Nanobody mutants against a Thermoproteota archaeon protein

The target is the UDP-3-O-[3-hydroxymyristoyl] glucosamine N-acyltransferase non-repeat region domain-containing protein from a Thermoproteota archaeon.

Target sequence: MTFTNDMYPRAVSDSWEICKTLVKKGASIGANATIICNTTLGEYCMIGSGAVVTRDVPAHGLVVGNPARLVGYVCKCGQPLKDEISRDDKSIKMQCSKCNNETVISIKK

Starting nanobody, numbered sequentially along the chain: EVQLVESGGGLVQAGGSLRLSCVASGITDSDGLYAWYRQPPGNERDWVATIFRDVTDYADSVKGRFTVSRDNAKNTLYLQMNSLEPEDTATYYCWDEFKKIWGQGTLVTVSS

Folding the sequences together gives this model.
């Protein structure tokens, strides 16, 4: 048995683990998503329903599809981030239009 | 307040087609993350399809038969269902994943 078809929290805690996936604080996993082992789900990322995650997801990243691809970023409140405030060579600062929180997105791995 | 209203369900013969609509009323965002789910009688709600912008994805059981699409001018999400089978009988729901809002559902019955 592998992670590929299991809901993440239940499968990771059971006796059938053969590799590890790290789920960080506030990560949101949509129904019927598949998480391939040896990946990290970054803080407050959002995995769309039905997505198949095959690589690490950055903090606040929104990924959808099979294979999942990064299509945007989300606030810790769960709303999509659209408004870029500033950018440098390491990060993007974005503002949530709903709650006005600022989120710093790392763009260096 | 945003509400989702599904329509287009009904009775159809196996092999037939239906097109479901989900209209968002109220203030909506063209960059919404939407999905279709279905609940067969007496069973749990199952994921069917997801759409975000031009990215779509489908459950294996419907891939090749169902197509999700969106008309942003009308704030309407569609599910085109072709080659329907009795196992497709269910109440179909649209889901706004960002806002965590379900529609009321529309019943599809596929007779043999």
């Amino acid at each position: 048995m592998t992670f590929t078809n299991d809901m993440y929290p239940r499968a990771v805690s059971d006796s059938w683990e053969i590799c590890k996936t790290l789920v960080k604080k506030g990560a949101s996993i949509g129904a019927n998503a598949t998480i391939i082992c040896n990946t990290t789900l970054g803080e407050y990322c959002m995995i769309g329903s039905g997505a198949v995650v095959t690589r690490d997801v950055p903090a606040h990243g929104l990924v959808v599809g099979n294979p999942a691809r990064l299509v945007g970023y989300v606030c810790k409140c769960g709303q999509p981030l659209k408004d870029e405030i500033s950018r440098d060579d390491k990060s993007i600062k974005m503002q949530c239009s709903k709650c006005n929180n600022e989120t710093v997105i790392s763009i260096k791995k | 307040e945003v509400q989702l209203v599904e329509s287009g369900g009904g009775l159809v013969q196996a092999g037939g087609s239906l097109r479901l609509s989900c209209v968002a009323s109220g203030i909506t965002d063209s960059d919404g993350l939407y999905a279709w789910y279905r609940q067969p009688p007496g069973n749990e709600r199952d994921w069917v399809a997801t759409i975000f912008r031009d990215v779509t994805d489908y459950a294996d059981s419907v891939k090749g038969r169902f197509t999700v699409s969106r008309d942003n001018a009308k704030n309407t999400l569609y599910l085109q269902m072709n080659s329907l089978e009795p196992e497709d009988t269910a109440t179909y729901y649209c889901w706004d994943e960002f806002k965590k809002i379900w529609g009321q559902g529309t019943l599809v019955t596929v007779s043999s």

All structures, and all gains, losses and neutral effects reported here, are computed estimates rather than measurements.

The first mutant is p.Leu33Ser/p.Phe98Leu. The binder's Leu33 (CDR1) grazes the target's Met46, Leu62 and Val64, while Phe98 (CDR3) rests on target Met46, Leu62 and Pro80 and hydrogen-bonds through its backbone to Gln79. The pair is expected to weaken the complex greatly. No reliable pose emerges, perhaps because both mutations withdraw nonpolar surface from the same hydrophobic patch. The starting design remains the parent sequence, which changes only when a mutant improves on it.

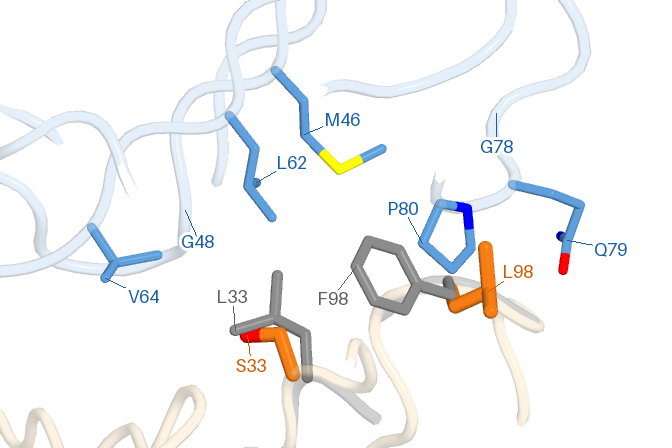
p.Leu33Ser/p.Phe98Leu laid onto the parent pose, with old side chains gray, new ones orange and target residues, including Met46, Leu62 and Pro80, blue. Throughout, dashed lines are the polar contacts of just the one model drawn; the discussion ignores those that don't recur across predictions.

p.Gly32Pro changes a CDR1 residue with no stable target contact. Against the target, this mutant is predicted to perform on par with the parent sequence. Proline makes no lasting contact either. The salt bridge from binder Asp29 to target Lys82 disappears, which suggests that it contributes little.

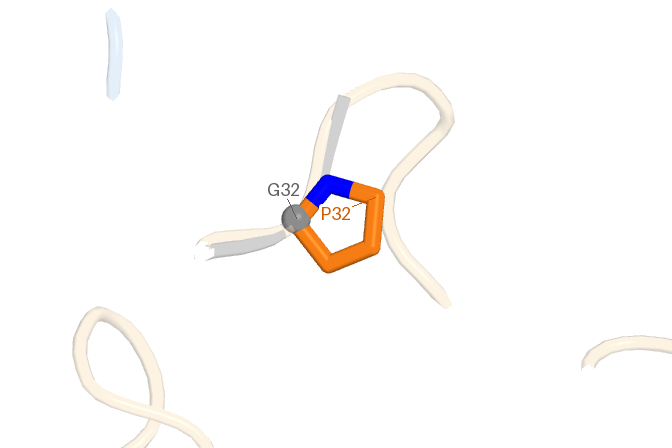
p.Gly32Pro, with no target residue near enough to draw.

p.Phe52Ile/p.Phe98Tyr alters the binder's Phe98 together with Phe52 (CDR2), which lies against target Leu62 and Val71. Predicted binding is about as tight as the parent's. Ile52 keeps only Val71, and Tyr98 keeps the ring's packing but not the backbone bond to Gln79. Binder Val55 leaves target Val64, while binder Leu33 and Tyr37 settle against target Leu62 and Ser49, respectively, possibly offsetting the losses.

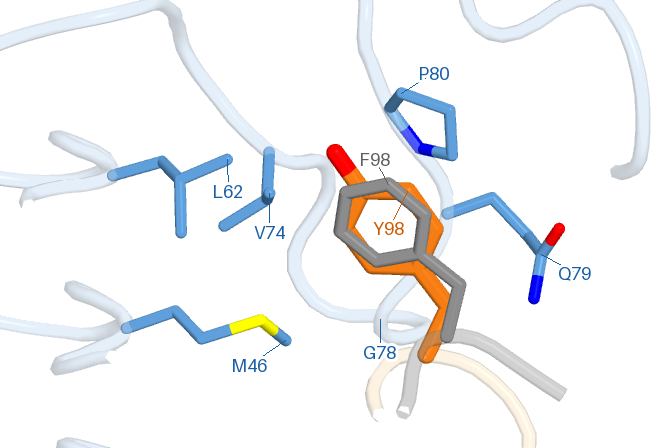
p.Phe98Tyr in the double mutant, beside target Met46, Leu62, Gln79 and Pro80.

p.Thr50Leu replaces a CDR2 threonine that hydrogen-bonds to the backbone of target Ser49. The mutation is expected to leave the strength of the complex about unchanged. Leucine packs against target Gly48, Ser49 and Val64, and binder Phe98 loses its bond to Gln79. The added nonpolar contact may make up for the missing hydrogen bonds.

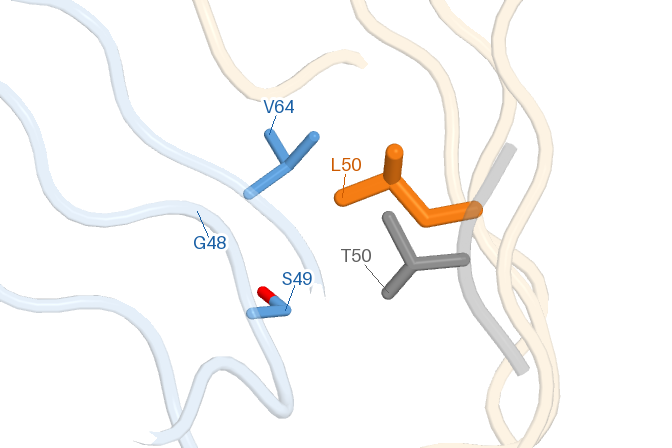
p.Thr50Leu with target Gly48, Ser49 and Val64.

p.Phe98Tyr, now alone, adds a hydroxyl to the ring that sits on target Met46, Leu62 and Pro80. This mutant is predicted to perform worse than the parent sequence. The packing survives but the Gln79 bond is again lost, and new contacts from binder Glu97 to target Ser49 and binder Lys100 to target Ser28 do not compensate. The hydroxyl may suit this nonpolar site poorly, although the contacts do not clearly explain why it is tolerated alongside Ile52.

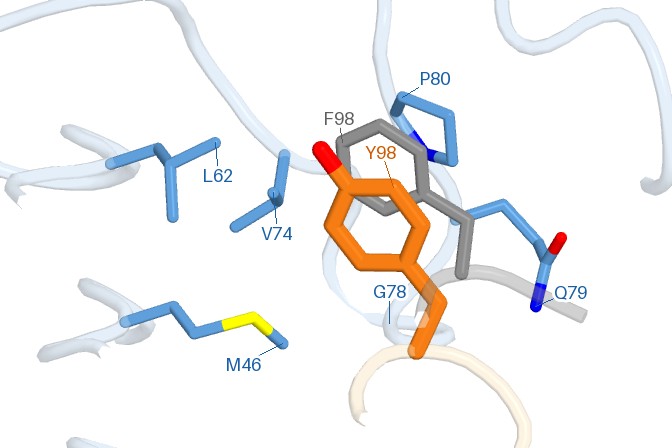
p.Phe98Tyr with target Met46, Leu62, Val74, Gln79 and Pro80.

p.Glu97Asp shortens a CDR3 side chain that hydrogen-bonds to both the side chain and the backbone of target Ser49. The modelled binder is likely looser than the parent. Aspartate keeps the side-chain bond and touches target Met46, but loses the backbone bond. With the same charge and one methylene fewer, it probably lacks the reach.

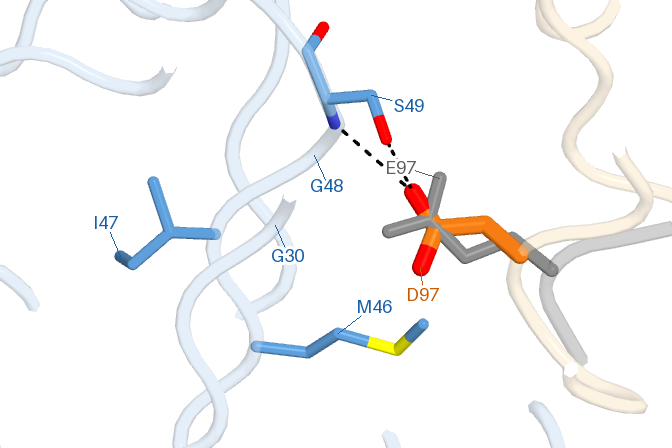
p.Glu97Asp with target Met46, Gly48 and Ser49.

p.Asp57Thr changes a CDR2 residue that lies against target Gly65. It is expected to strengthen the complex. Threonine keeps that contact and adds a hydrogen bond to the Gly65 backbone, while binder Phe52 gains packing with target Val64 and binder Glu97 with target Ser49. A neutral hydroxyl is plausibly easier to bury against this loop than a carboxylate. This mutant becomes the parent sequence.

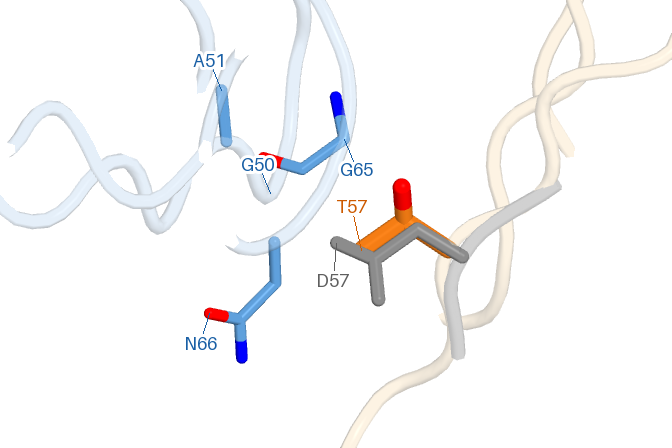
p.Asp57Thr with target Gly50, Gly65 and Asn66.

In p.Phe52Leu/p.Lys100Tyr, the outgoing phenylalanine covers target Leu62, Val64 and Val71, and the CDR3 lysine only brushes target Ser28 and Met46. The mutant is predicted to perform worse than the parent sequence. Leu52 no longer reaches Leu62, and Tyr100 finds no stable partner. Reduced coverage of the hydrophobic strands may matter, but neither mutation is tested alone.

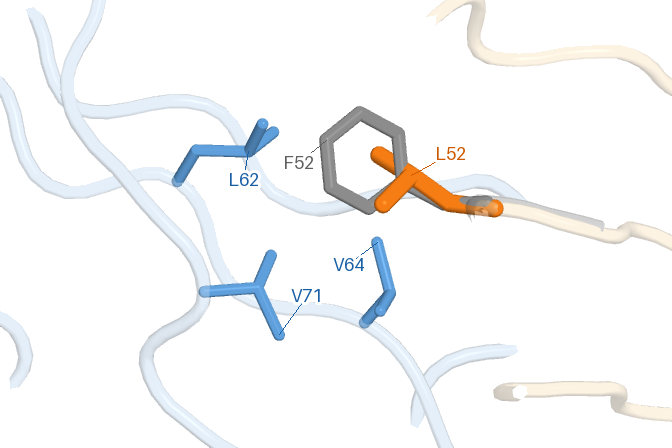
p.Phe52Leu with target Leu62, Val64 and Val71.

p.Leu33Val/p.Val55Ile changes the leucine that skims target Met46, Gly48, Leu62 and Val64, and the CDR2 valine that rests on Val64. Binding is predicted to be looser than the parent's. Val33 packs against Val64, Ile55 extends to target Arg69, and binder Thr57 and Phe98 pick up target Asn66 and Val74, respectively. However, binder Phe52 loses Leu62 and Glu97 loses its packing with Ser49. The shorter residue at 33 may support its neighbors less well.

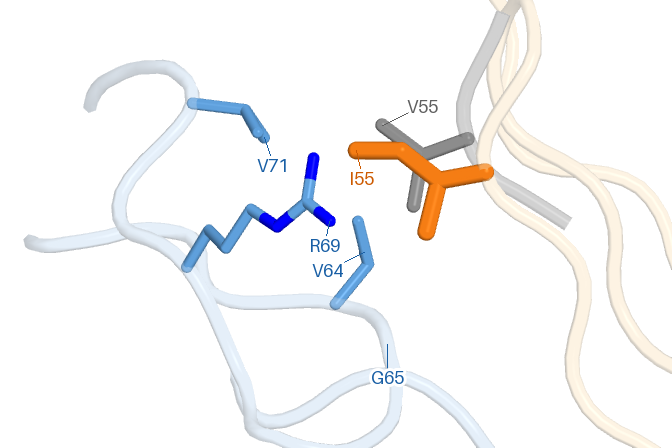
p.Val55Ile with target Val64, Arg69 and Val71.

p.Thr50Asn/p.Val55Trp replaces the threonine bonded to the target's Ser49 backbone and the valine on target Val64. The pair is expected to weaken the complex substantially. Asn50 keeps the bond and Trp55 spreads over Val64, Arg69 and Val71, but binder Phe52 loses Val64 and binder Glu97 loses its hydrogen bonds to Ser49. Either the bulky indole or the new amide could be displacing these established contacts.

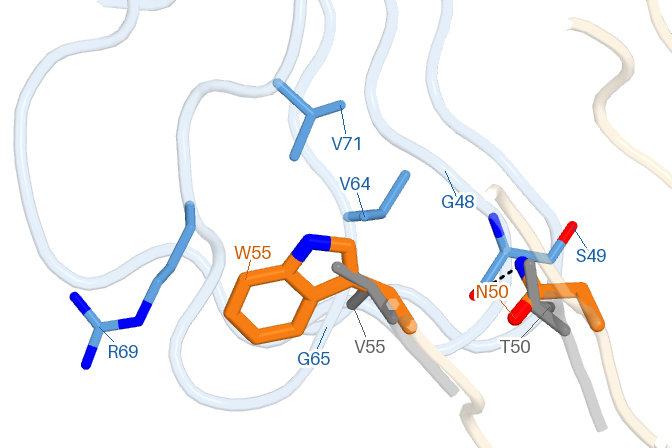
p.Thr50Asn/p.Val55Trp with target Ser49, Val64, Arg69 and Val71.

p.Asp29Gly/p.Phe52Tyr changes the CDR1 aspartate paired with target Lys82 and the ring on target Leu62, Val64 and Val71. The mutant is predicted to perform on par with the parent sequence. Tyr52 preserves the ring's contacts, Gly29 has no stable partner, and binder Glu97 loses its packing with Ser49. The salt bridge again looks dispensable.

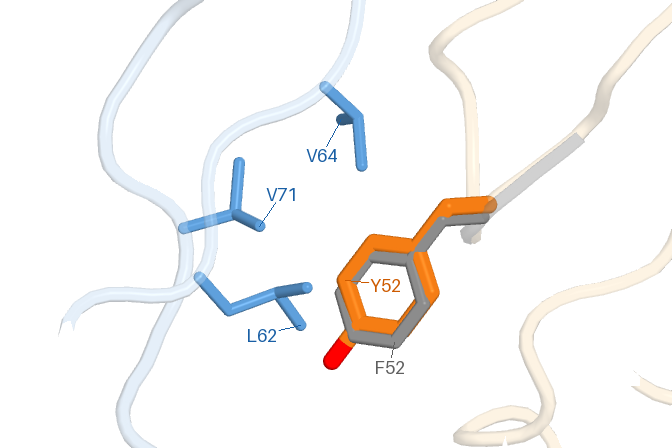
p.Phe52Tyr in the double mutant, with target Leu62, Val64 and Val71.

p.Thr57Ser/p.Phe98Trp alters the threonine bonded to target Gly65 and the phenylalanine on target Met46, Leu62 and Pro80. The modelled binder is likely looser than the parent. Ser57 only grazes the target. Trp98 keeps the old contacts and adds Val74, but the adjacent binder Glu97 loses its hold on Ser49. Looser contact at 57 and crowding by the larger ring are both plausible causes.

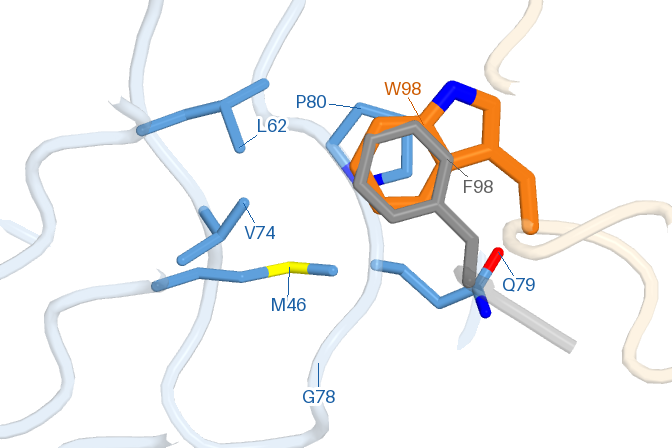
p.Phe98Trp with target Met46, Leu62, Val74 and Pro80.

p.Glu97Met/p.Phe98Leu replaces both the glutamate bonded to target Ser49 and the ring beside it on the target's hydrophobic patch. It is expected to weaken the complex severely. No dependable pose is found. Methionine cannot reproduce the carboxylate's hydrogen bonds and leucine offers less surface than phenylalanine, so CDR3 probably loses its polar and nonpolar anchors together.

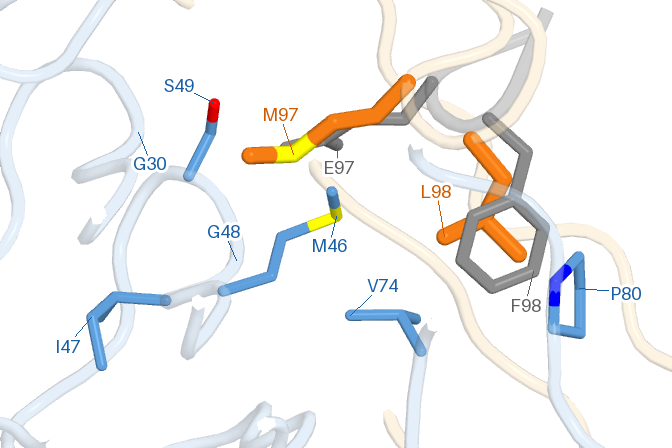
p.Glu97Met/p.Phe98Leu with target Met46, Ser49 and Pro80.

p.Phe52Tyr, by itself, modifies the ring covering target Leu62, Val64 and Val71. Its predicted performance matches that of the parent sequence. The same contacts remain, so the hydroxyl seems to be accommodated without adding anything. The result also supports reading the earlier p.Asp29Gly as neutral.

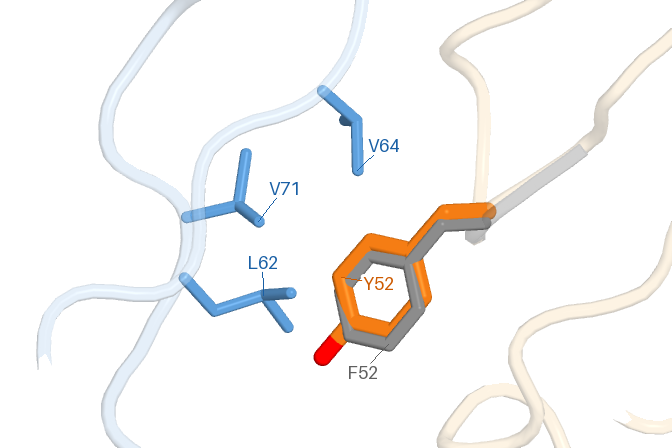
p.Phe52Tyr with target Leu62, Val64 and Val71.

p.Phe98Val/p.Lys100Phe swaps out the ring on target Met46, Leu62 and Pro80 and the lysine that skims target Ser28 and Met46. Binding is predicted to be far looser than the parent's. The pose shifts: Val98 retains only Pro80, Phe100 makes no lasting contact, and binder Phe52 trades target Val64 for Pro80. Valine is probably too small for the patch, though the mutation at 100 may contribute.

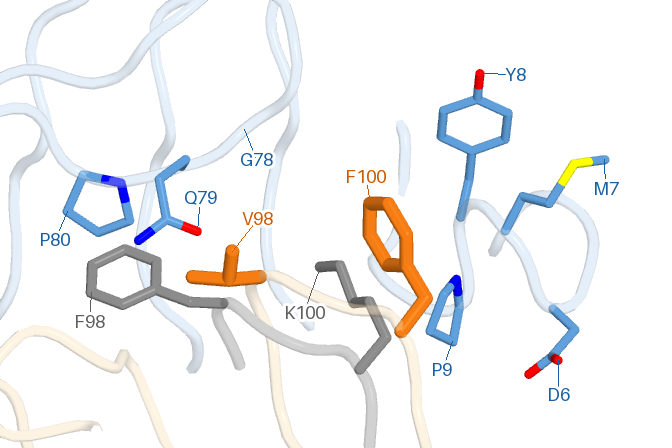
p.Phe98Val/p.Lys100Phe with target Tyr8, Pro9, Gln79 and Pro80.

p.Phe52Tyr/p.Val55Ile combines mutations at the ring on target Leu62, Val64 and Val71 and the valine on Val64. The pair is expected to strengthen the complex. Tyr52 holds the ring's contacts while Ile55 also reaches target Arg69. Since Tyr52 alone is neutral, the extra carbon of isoleucine likely helps, at least with Tyr52 and Leu33 present. This mutant becomes the parent sequence.

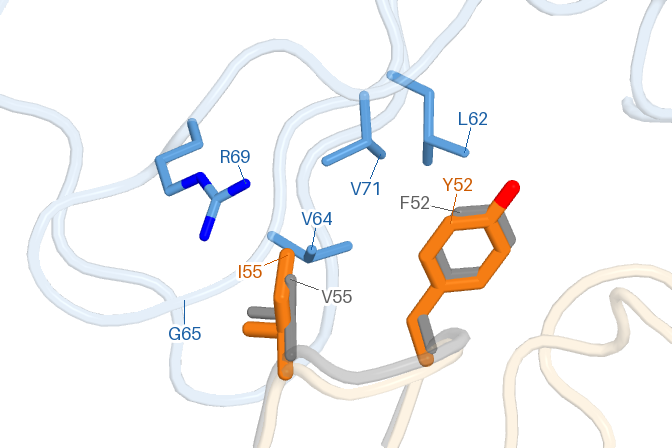
p.Phe52Tyr/p.Val55Ile with target Leu62, Val64, Arg69 and Val71.

p.Thr57Arg/p.Lys100Glu changes the threonine, which in this parent lies against target Gly65 and Asn66, and the lysine that brushes target Ser28. The mutant is predicted to perform worse than the parent sequence. Arg57 keeps that packing and bonds to the backbone of target Gly50, but binder Ile55 loses Arg69, and Glu100 has no stable partner. A positive charge near the target's Arg69 may be unfavorable, although the charge reversal at 100 could also be responsible.

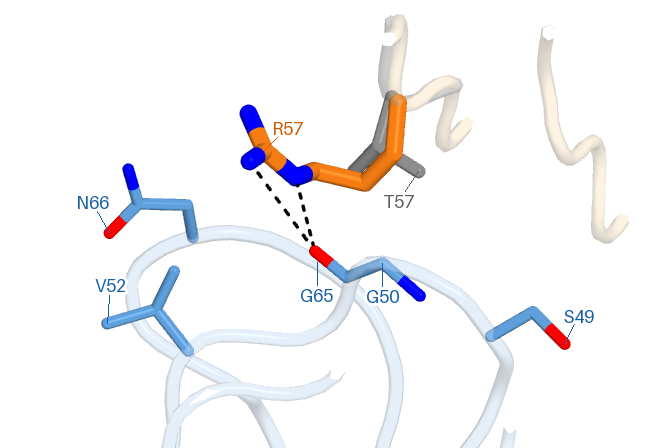
p.Thr57Arg with target Gly50, Gly65 and Asn66.

p.Ile55Val/p.Lys99Asn reverts the isoleucine on target Val64 and Arg69 and replaces a CDR3 lysine that grazes target Gln79. Predicted binding is on par with the parent's. Val55 gives up Arg69 while Asn99 hydrogen-bonds to Gln79, so a loss and a gain may cancel. The parent sequence is kept.

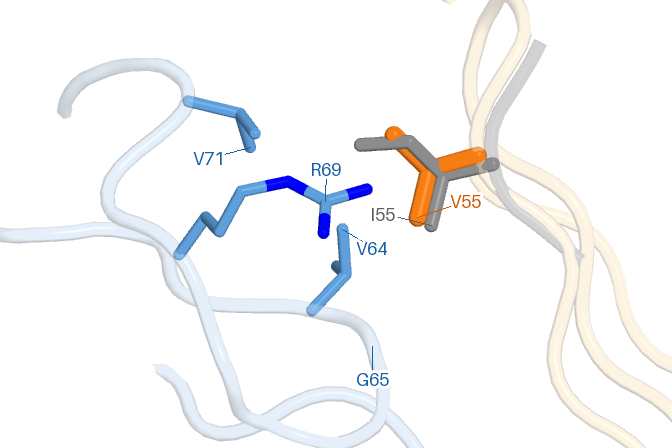
p.Ile55Val with target Val64, Arg69 and Val71.

The best design overall is p.Phe52Tyr/p.Val55Ile/p.Asp57Thr. It is predicted to bind far better than the starting nanobody, with moderate confidence in the modelled interface.

Final sequence: EVQLVESGGGLVQAGGSLRLSCVASGITDSDGLYAWYRQPPGNERDWVATIYRDITTYADSVKGRFTVSRDNAKNTLYLQMNSLEPEDTATYYCWDEFKKIWGQGTLVTVSS

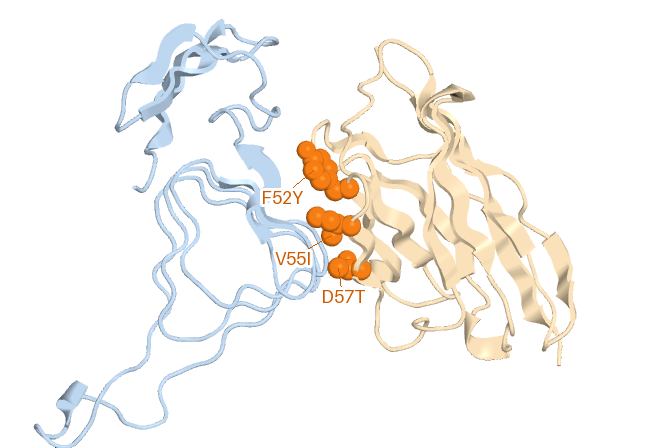
The final complex, target pale blue and binder pale orange, with side chains that differ from the start as orange spheres.

The predictions favor a binder that covers the target's hydrophobic patch while keeping its hydrogen bonds to target Ser49. In CDR3, that means phenylalanine at 98, against target Met46, Leu62 and Pro80, and glutamate at 97, long enough to reach the Ser49 backbone. The binder's framework Tyr37 and Trp47, never mutated here, also contact Ser49 and nearby target residues.

In CDR2, they favor phenylalanine or tyrosine at 52 over target Leu62, Val64 and Val71, isoleucine at 55 toward target Arg69, and a small, neutral threonine at 57 against target Gly65 and Asn66. Binder position 50 accepts threonine or leucine, and the salt bridge from binder Asp29 to target Lys82 appears optional.

The predictions argue against shortening the binder's Glu97 or replacing Phe98, above all with a smaller aliphatic residue. Shrinking Leu33, or placing tryptophan at 55 or arginine at 57, also looks unfavorable, though these appear only in double mutants. Extra contacts are expected to help little when they come at the cost of the Ser49 hydrogen bonds made by Glu97.